# Minibinder design review: C-deglycosylation enzyme beta subunit

Target, the bacterial C-deglycosylation enzyme beta subunit: MLEEQLIQAAGFRNVGDDAGAPTGFQLRIRSPYYRGLWGSLIDKPTVTVDGEVFDGAGIRWTLPTGDYSFAELQASVDARWPMDAPAVLTVPRAGGLAPGIHDVTLELRLRMSYIPEELQPSIWTTTRKAVIVK

Starting binder: HNEYEDLRLMLEKMIFDVAESEGEADDEVLEKLKDILDDFEDTGDIRRTKRKLRRLYREYPDNSVLAPYFQ

All structures and binding outcomes here are computed predictions, and none has been measured.

## E12D/L30F/L37F

Following E12D/L30F/L37F, the binder is predicted to bind far more weakly than its parent sequence, the best design so far and here the starting binder. In the parent, E12 on helix 1 forms a salt bridge with target R128. On helix 2, L30 rests against target V133 and L37 grazes A9 and R128. The new design has no reliable placement, so the shorter acid and the bulkier rings cannot be judged separately.

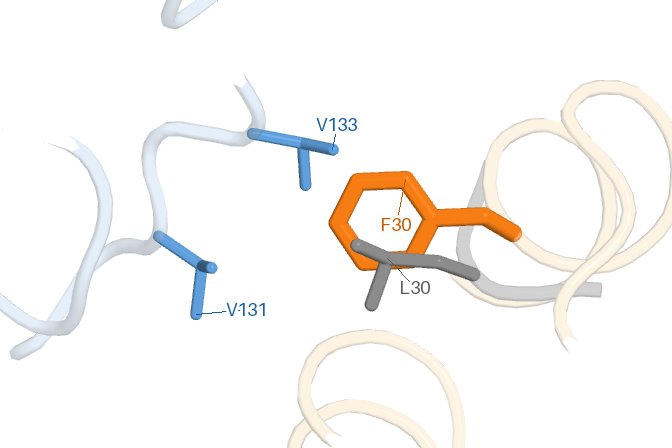
L30F near target V131 and V133, with the old side chain gray, the new one orange and target residues blue. In every panel, a dashed line is a polar contact in that particular model; the text counts only contacts that most of the models share.

## L37M/D38A

L37M/D38A makes the binder stick much less tightly in the prediction. Binder D38, on helix 2, lies against target Q8 and A9, hydrogen-bonds to the backbone of A9 and A10, and forms salt bridges with R28 and R30. Alanine keeps only a faint touch on A9 and A10. M37 settles against A9, but losing the aspartate's polar network probably outweighs that.

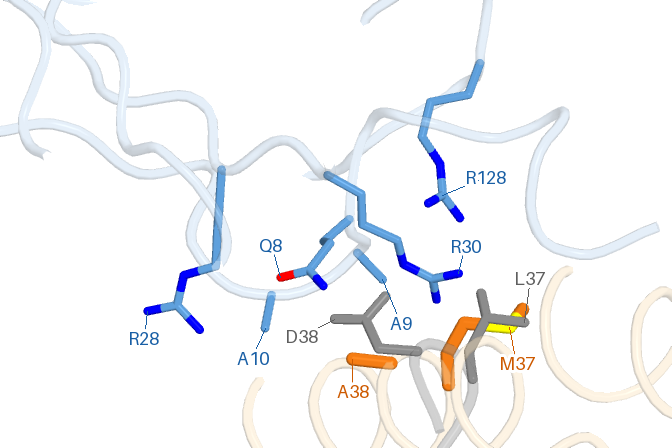
D38A and L37M with target Q8, A9, A10, R28, R30 and R128.

## E31G/D38E/E41I

E31G/D38E/E41I is probably far looser than the parent sequence, and its modelled position is uncertain. Isoleucine cannot replace binder E41's salt bridges to target R30 and R128, and glycine may destabilize helix 2. Glutamate keeps the charge at 38 but may reach too far for the backbone hydrogen bonds.

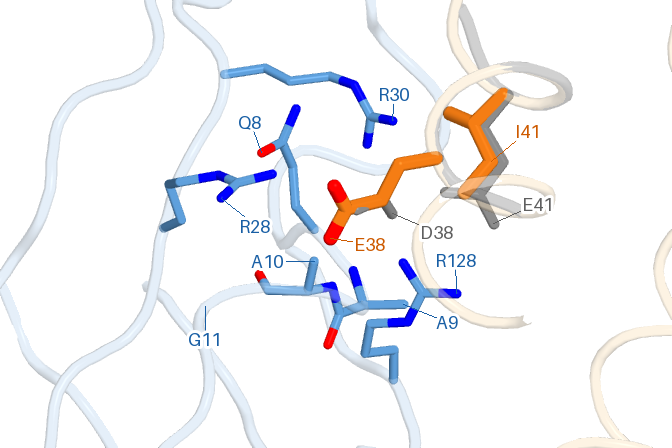
D38E and E41I laid onto the parent's pose, near target A9, A10, R28, R30 and R128.

## D27N/L30A

D27N/L30A is predicted to be beneficial for binding. On helix 2, N27 keeps the aspartate's contact with target V133 and adds contact with K134, including a hydrogen bond to its backbone. An amide can donate such a bond, which a carboxylate cannot. A30 only brushes V133, while binder I15 and E31 now meet V131 and V133, respectively. The smaller residue may let the helices sit closer to the target, though neither change is tested alone. This design becomes the parent sequence.

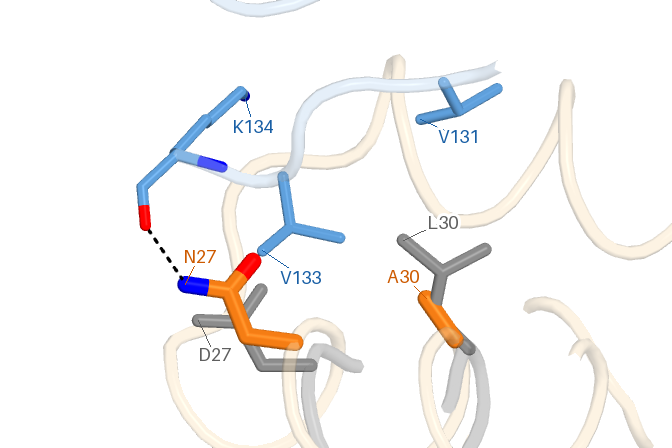
D27N and L30A beside target V131, V133 and K134.

## F16L/D38Y

F16L/D38Y appears to impair predicted binding severely, leaving no dependable pose. In the parent, F16 on helix 1 covers target strand residues I101, K129 and V131. Leucine offers less surface there, while tyrosine puts a large neutral ring where D38 meets target R28 and the A9–A10 backbone.

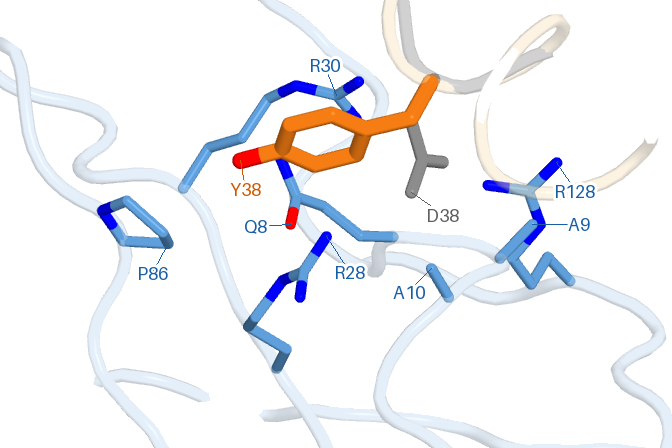
D38Y laid onto the parent's pose, near target Q8, A9, A10, R28 and R30.

## E20A/D26A/K34M

Following E20A/D26A/K34M, the binder is expected to bind more strongly. M34 on helix 2 keeps the lysine's contacts with target A9, A10 and V131 but gives up its hydrogen bond to the V131 backbone. An uncharged chain plausibly suits this nonpolar patch better. Binder position 20 trades contact with target I101 for a main-chain hydrogen bond to K134, and position 26 has no lasting contact before or after.

The gain belongs to the changes together, and comes despite binder E12 losing its salt bridge to R128 and binder I15 and A19 easing away from V131. This design becomes the parent sequence.

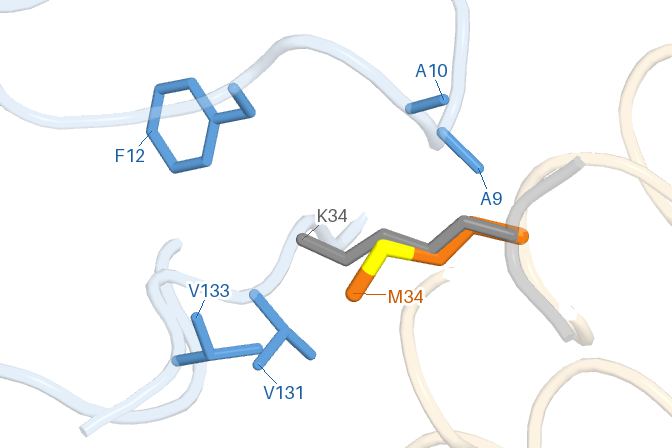
K34M among target A9, A10, F12, V131 and V133.

## F16S/E31Y/D42N

Put simply, F16S/E31Y/D42N makes the modelled binder stick much less tightly. The pose shifts, with S16 hydrogen-bonding to the target I101 backbone in place of the ring's broad contact. N42, on helix 2, loses the salt bridge to target R30. Y31 gains contact with target V131 and V133, apparently too little to compensate.

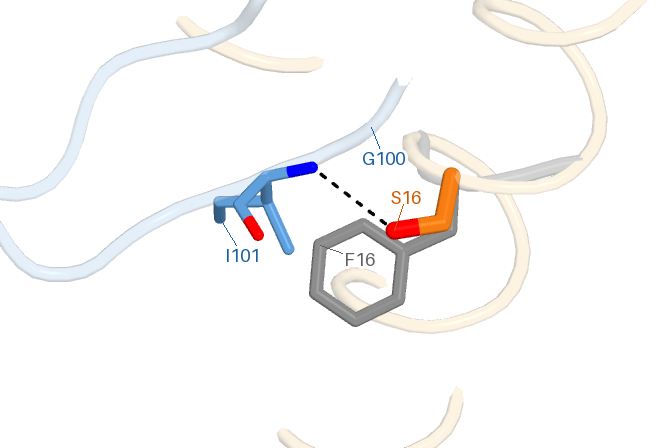
F16S near target G100 and I101, with the old binder laid onto the new pose.

## F16A/L37I/D38F

F16A/L37I/D38F is probably far looser than the parent sequence, with no trustworthy pose predicted. It removes both the ring over target I101 and V131 and the acid beside R28 and R30. Those losses likely obscure any effect of isoleucine at binder position 37.

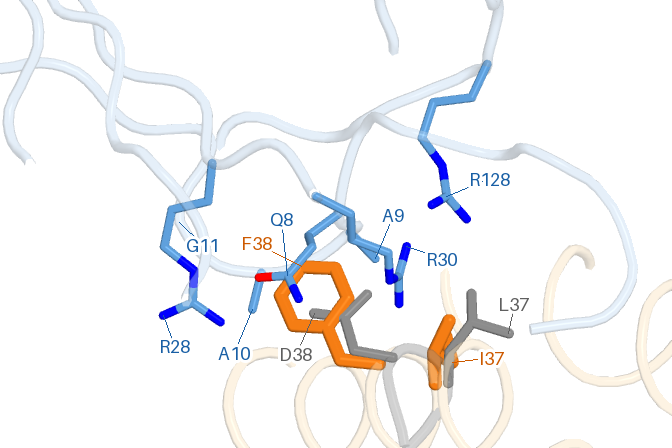
D38F and L37I laid onto the parent's pose, near target A9, A10, R28, R30 and R128.

## F16W/A20E/D42N

F16W/A20E/D42N is predicted to be detrimental to binding. W16 still meets target I101 and K129 but loses V131, suggesting that the larger ring fits less well. E20 lacks the alanine's main-chain bond to target K134, and N42 only grazes R30. Binder E12 regains its salt bridge to R128 without rescuing the design.

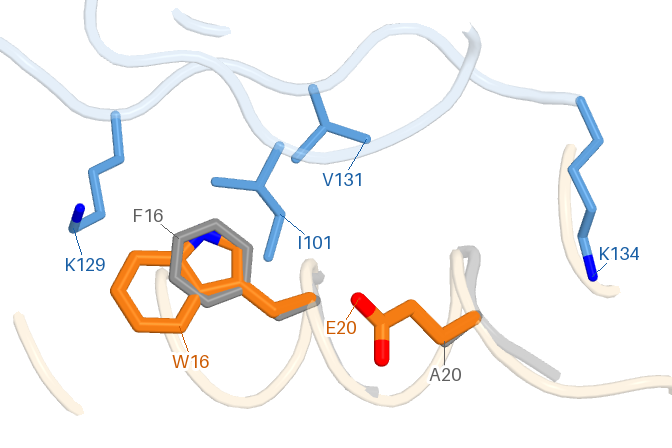
F16W and A20E with target I101, K129, V131 and K134.

## Y4F/N27I

Y4F/N27I appears to impair binding in the model. I27 lies against target V133 and K134 but cannot make the asparagine's hydrogen bond, a plausible cause. Binder M34 also loses contact with V131. F4, on helix 1, picks up target L2 and the E12 salt bridge returns, but the balance remains unfavorable.

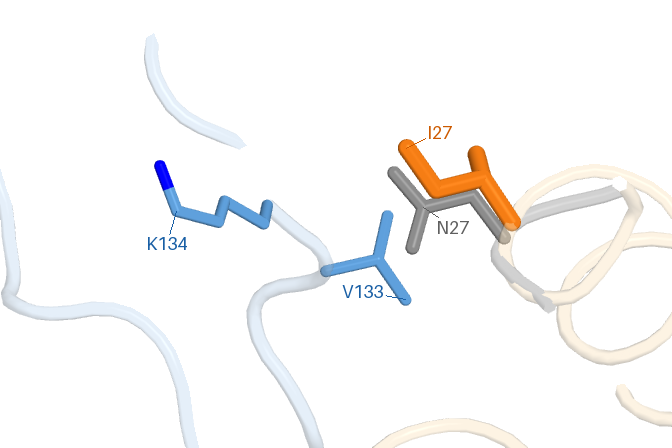
N27I beside target V133 and K134.

## E22I/M34E/D38E

Following E22I/M34E/D38E, the binder is predicted to bind far more weakly and cannot be placed reliably. Binder loop residue E22 only skims target K134 in the parent. The likelier trouble is a charge at 34, facing nonpolar target A9, A10 and V131, together with the longer acid at 38.

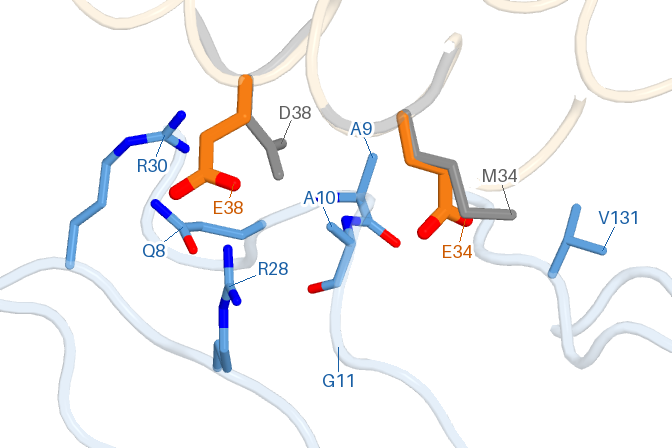
D38E and M34E laid onto the parent's pose, near target A9, A10, R28, R30 and V131.

## M34E/D38E

M34E/D38E makes the binder stick much less tightly in the prediction, again without a settled pose. The loss therefore does not require E22I. The two glutamates suffice, although their separate shares are unknown.

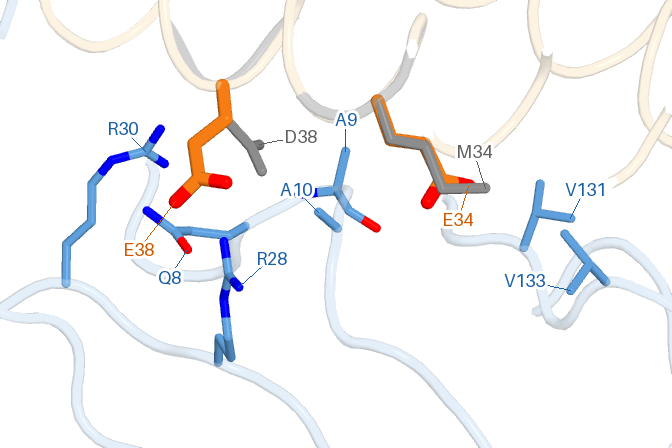
D38E and M34E laid onto the parent's pose, near target A9, A10, R28, R30, V131 and V133.

## N27V/D38S/G44Q

N27V/D38S/G44Q is probably far looser than the parent sequence, and is predicted to dock differently. S38 hydrogen-bonds to target R128, abandoning the aspartate's site, which suggests that a small polar group cannot stand in for the acid. V27 keeps target V133 but loses the bond to K134. Binder loop position 44 makes no lasting contact either way.

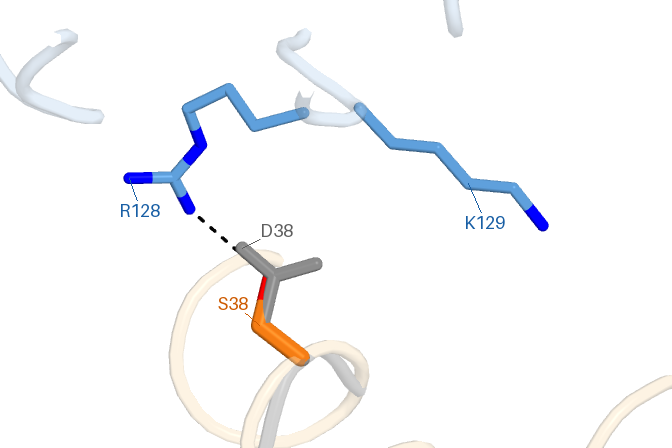
D38S near target R128 and K129, with the old binder laid onto the new pose.

## F16W/N27R/A30I

F16W/N27R/A30I is likely to be detrimental to predicted binding. Tryptophan again misses target V131. R27 and I30 both contact V133, but the hydrogen bonds from binder positions 27 and 21 to K134 disappear, as does the D38 salt bridge to R28. Extra bulk near V133 may displace the binder.

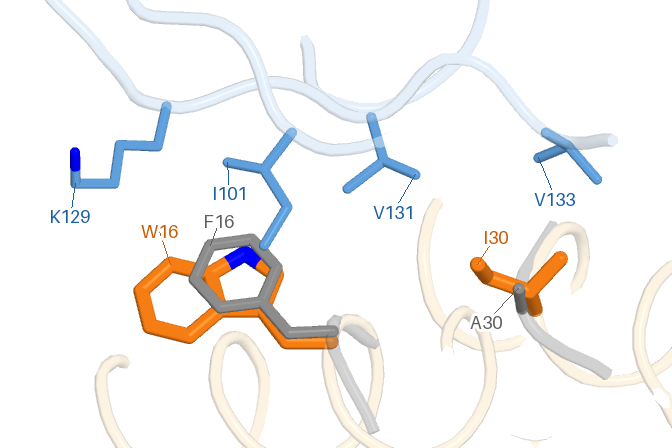
F16W and A30I with target I101, K129, V131 and V133.

## D17E/D45N

D17E/D45N appears to have essentially no effect on predicted binding. Binder positions 17, on helix 1, and 45, in a loop, have no persistent target contact before or after. The parent sequence is kept.

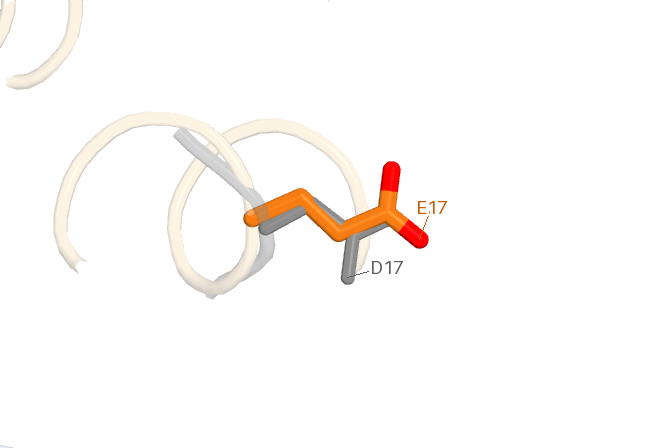
D17E, with no target residue close enough to be drawn.

## N27D/A30L

Following N27D/A30L, which restores the starting residues, the binder is expected to bind more weakly. L30 regains target V133, but D27 only brushes it and loses the hydrogen bond to K134. Binder S21's bond to K134 and D38's salt bridge to R28 also vanish, as in the I30 design. This supports N27 and A30 as a pair.

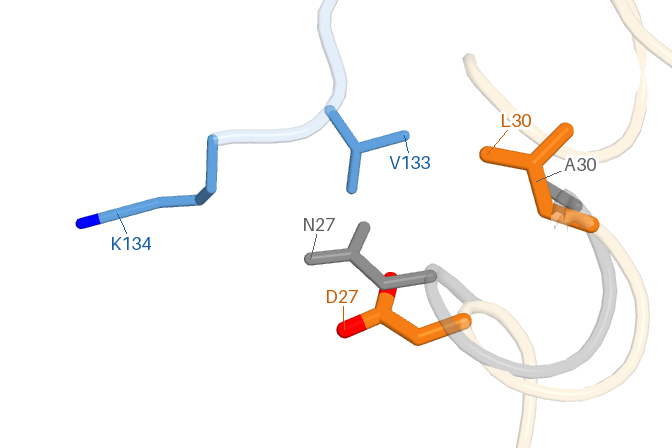
N27D and A30L beside target V133 and K134.

## F16H/E31V/D35N

F16H/E31V/D35N makes the modelled binder stick much less tightly, and in a different pose. H16 meets target G100 and I101, leaving K129 and V131, perhaps because a smaller, polar ring holds this surface poorly. On helix 2, V31 moves from near target V133 to A9 and A10, while N35 grazes A9 and R128.

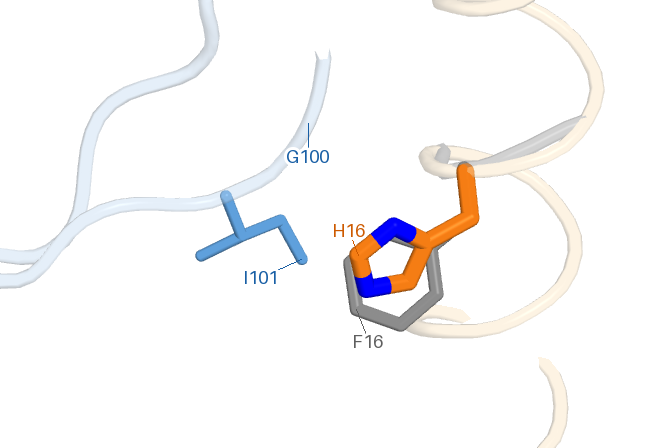
F16H near target G100 and I101, with the old binder laid onto the new pose.

## A19S/D38A

A19S/D38A is probably far looser than the parent sequence, with no dependable predicted placement. Binder A19, on helix 1, only skims target V131 and K134, so losing D38's salt bridges and side-chain hydrogen bonds is the likelier cause.

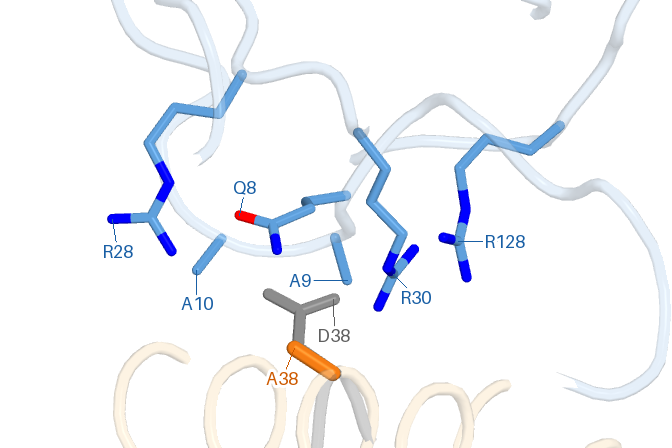
D38A laid onto the parent's pose, near target Q8, A9, A10, R28 and R30.

## The final design

The best design carries E20A/D26A/D27N/L30A/K34M. It is predicted to bind far better than the starting binder, with a confidently modelled interface.

Final binder: HNEYEDLRLMLEKMIFDVAASEGEAANEVAEKLMDILDDFEDTGDIRRTKRKLRRLYREYPDNSVLAPYFQ

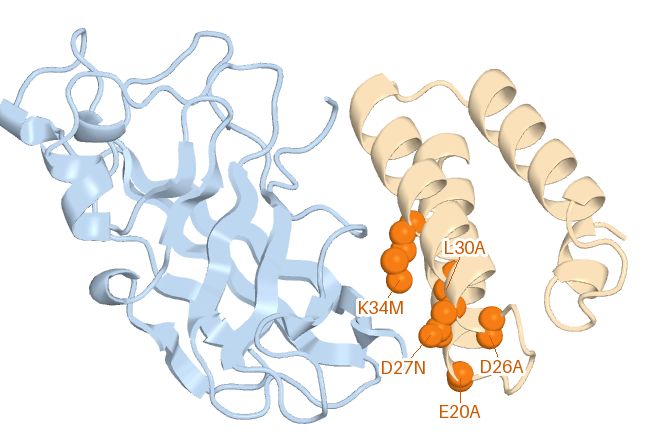
The final complex, with the target pale blue, the binder pale orange and the changed side chains as orange spheres.

## What this target wants

The predictions favor aspartate at binder position 38, engaging the target's A9–A10 backbone, R28 and R30. Every design replacing it fares far worse, even with glutamate, although each carries other changes too. Binder E41 and D42 add acids facing target R30, with E41 also reaching R128. The E12 salt bridge to R128 looks dispensable.

On the nonpolar surface, the predictions favor phenylalanine at binder position 16, spanning target I101, K129 and V131, and methionine at 34 against A9, A10 and V131. Near target V133 and K134, they favor asparagine at 27 paired with alanine at 30. Alanine at 20 and serine at 21 hold K134 through main-chain hydrogen bonds.

The predictions argue against smaller, larger or more polar residues at 16, losing the amide at 27, bulk at 30 and an acid at 34. Since the changes always come in groups, these preferences are inferences about each position.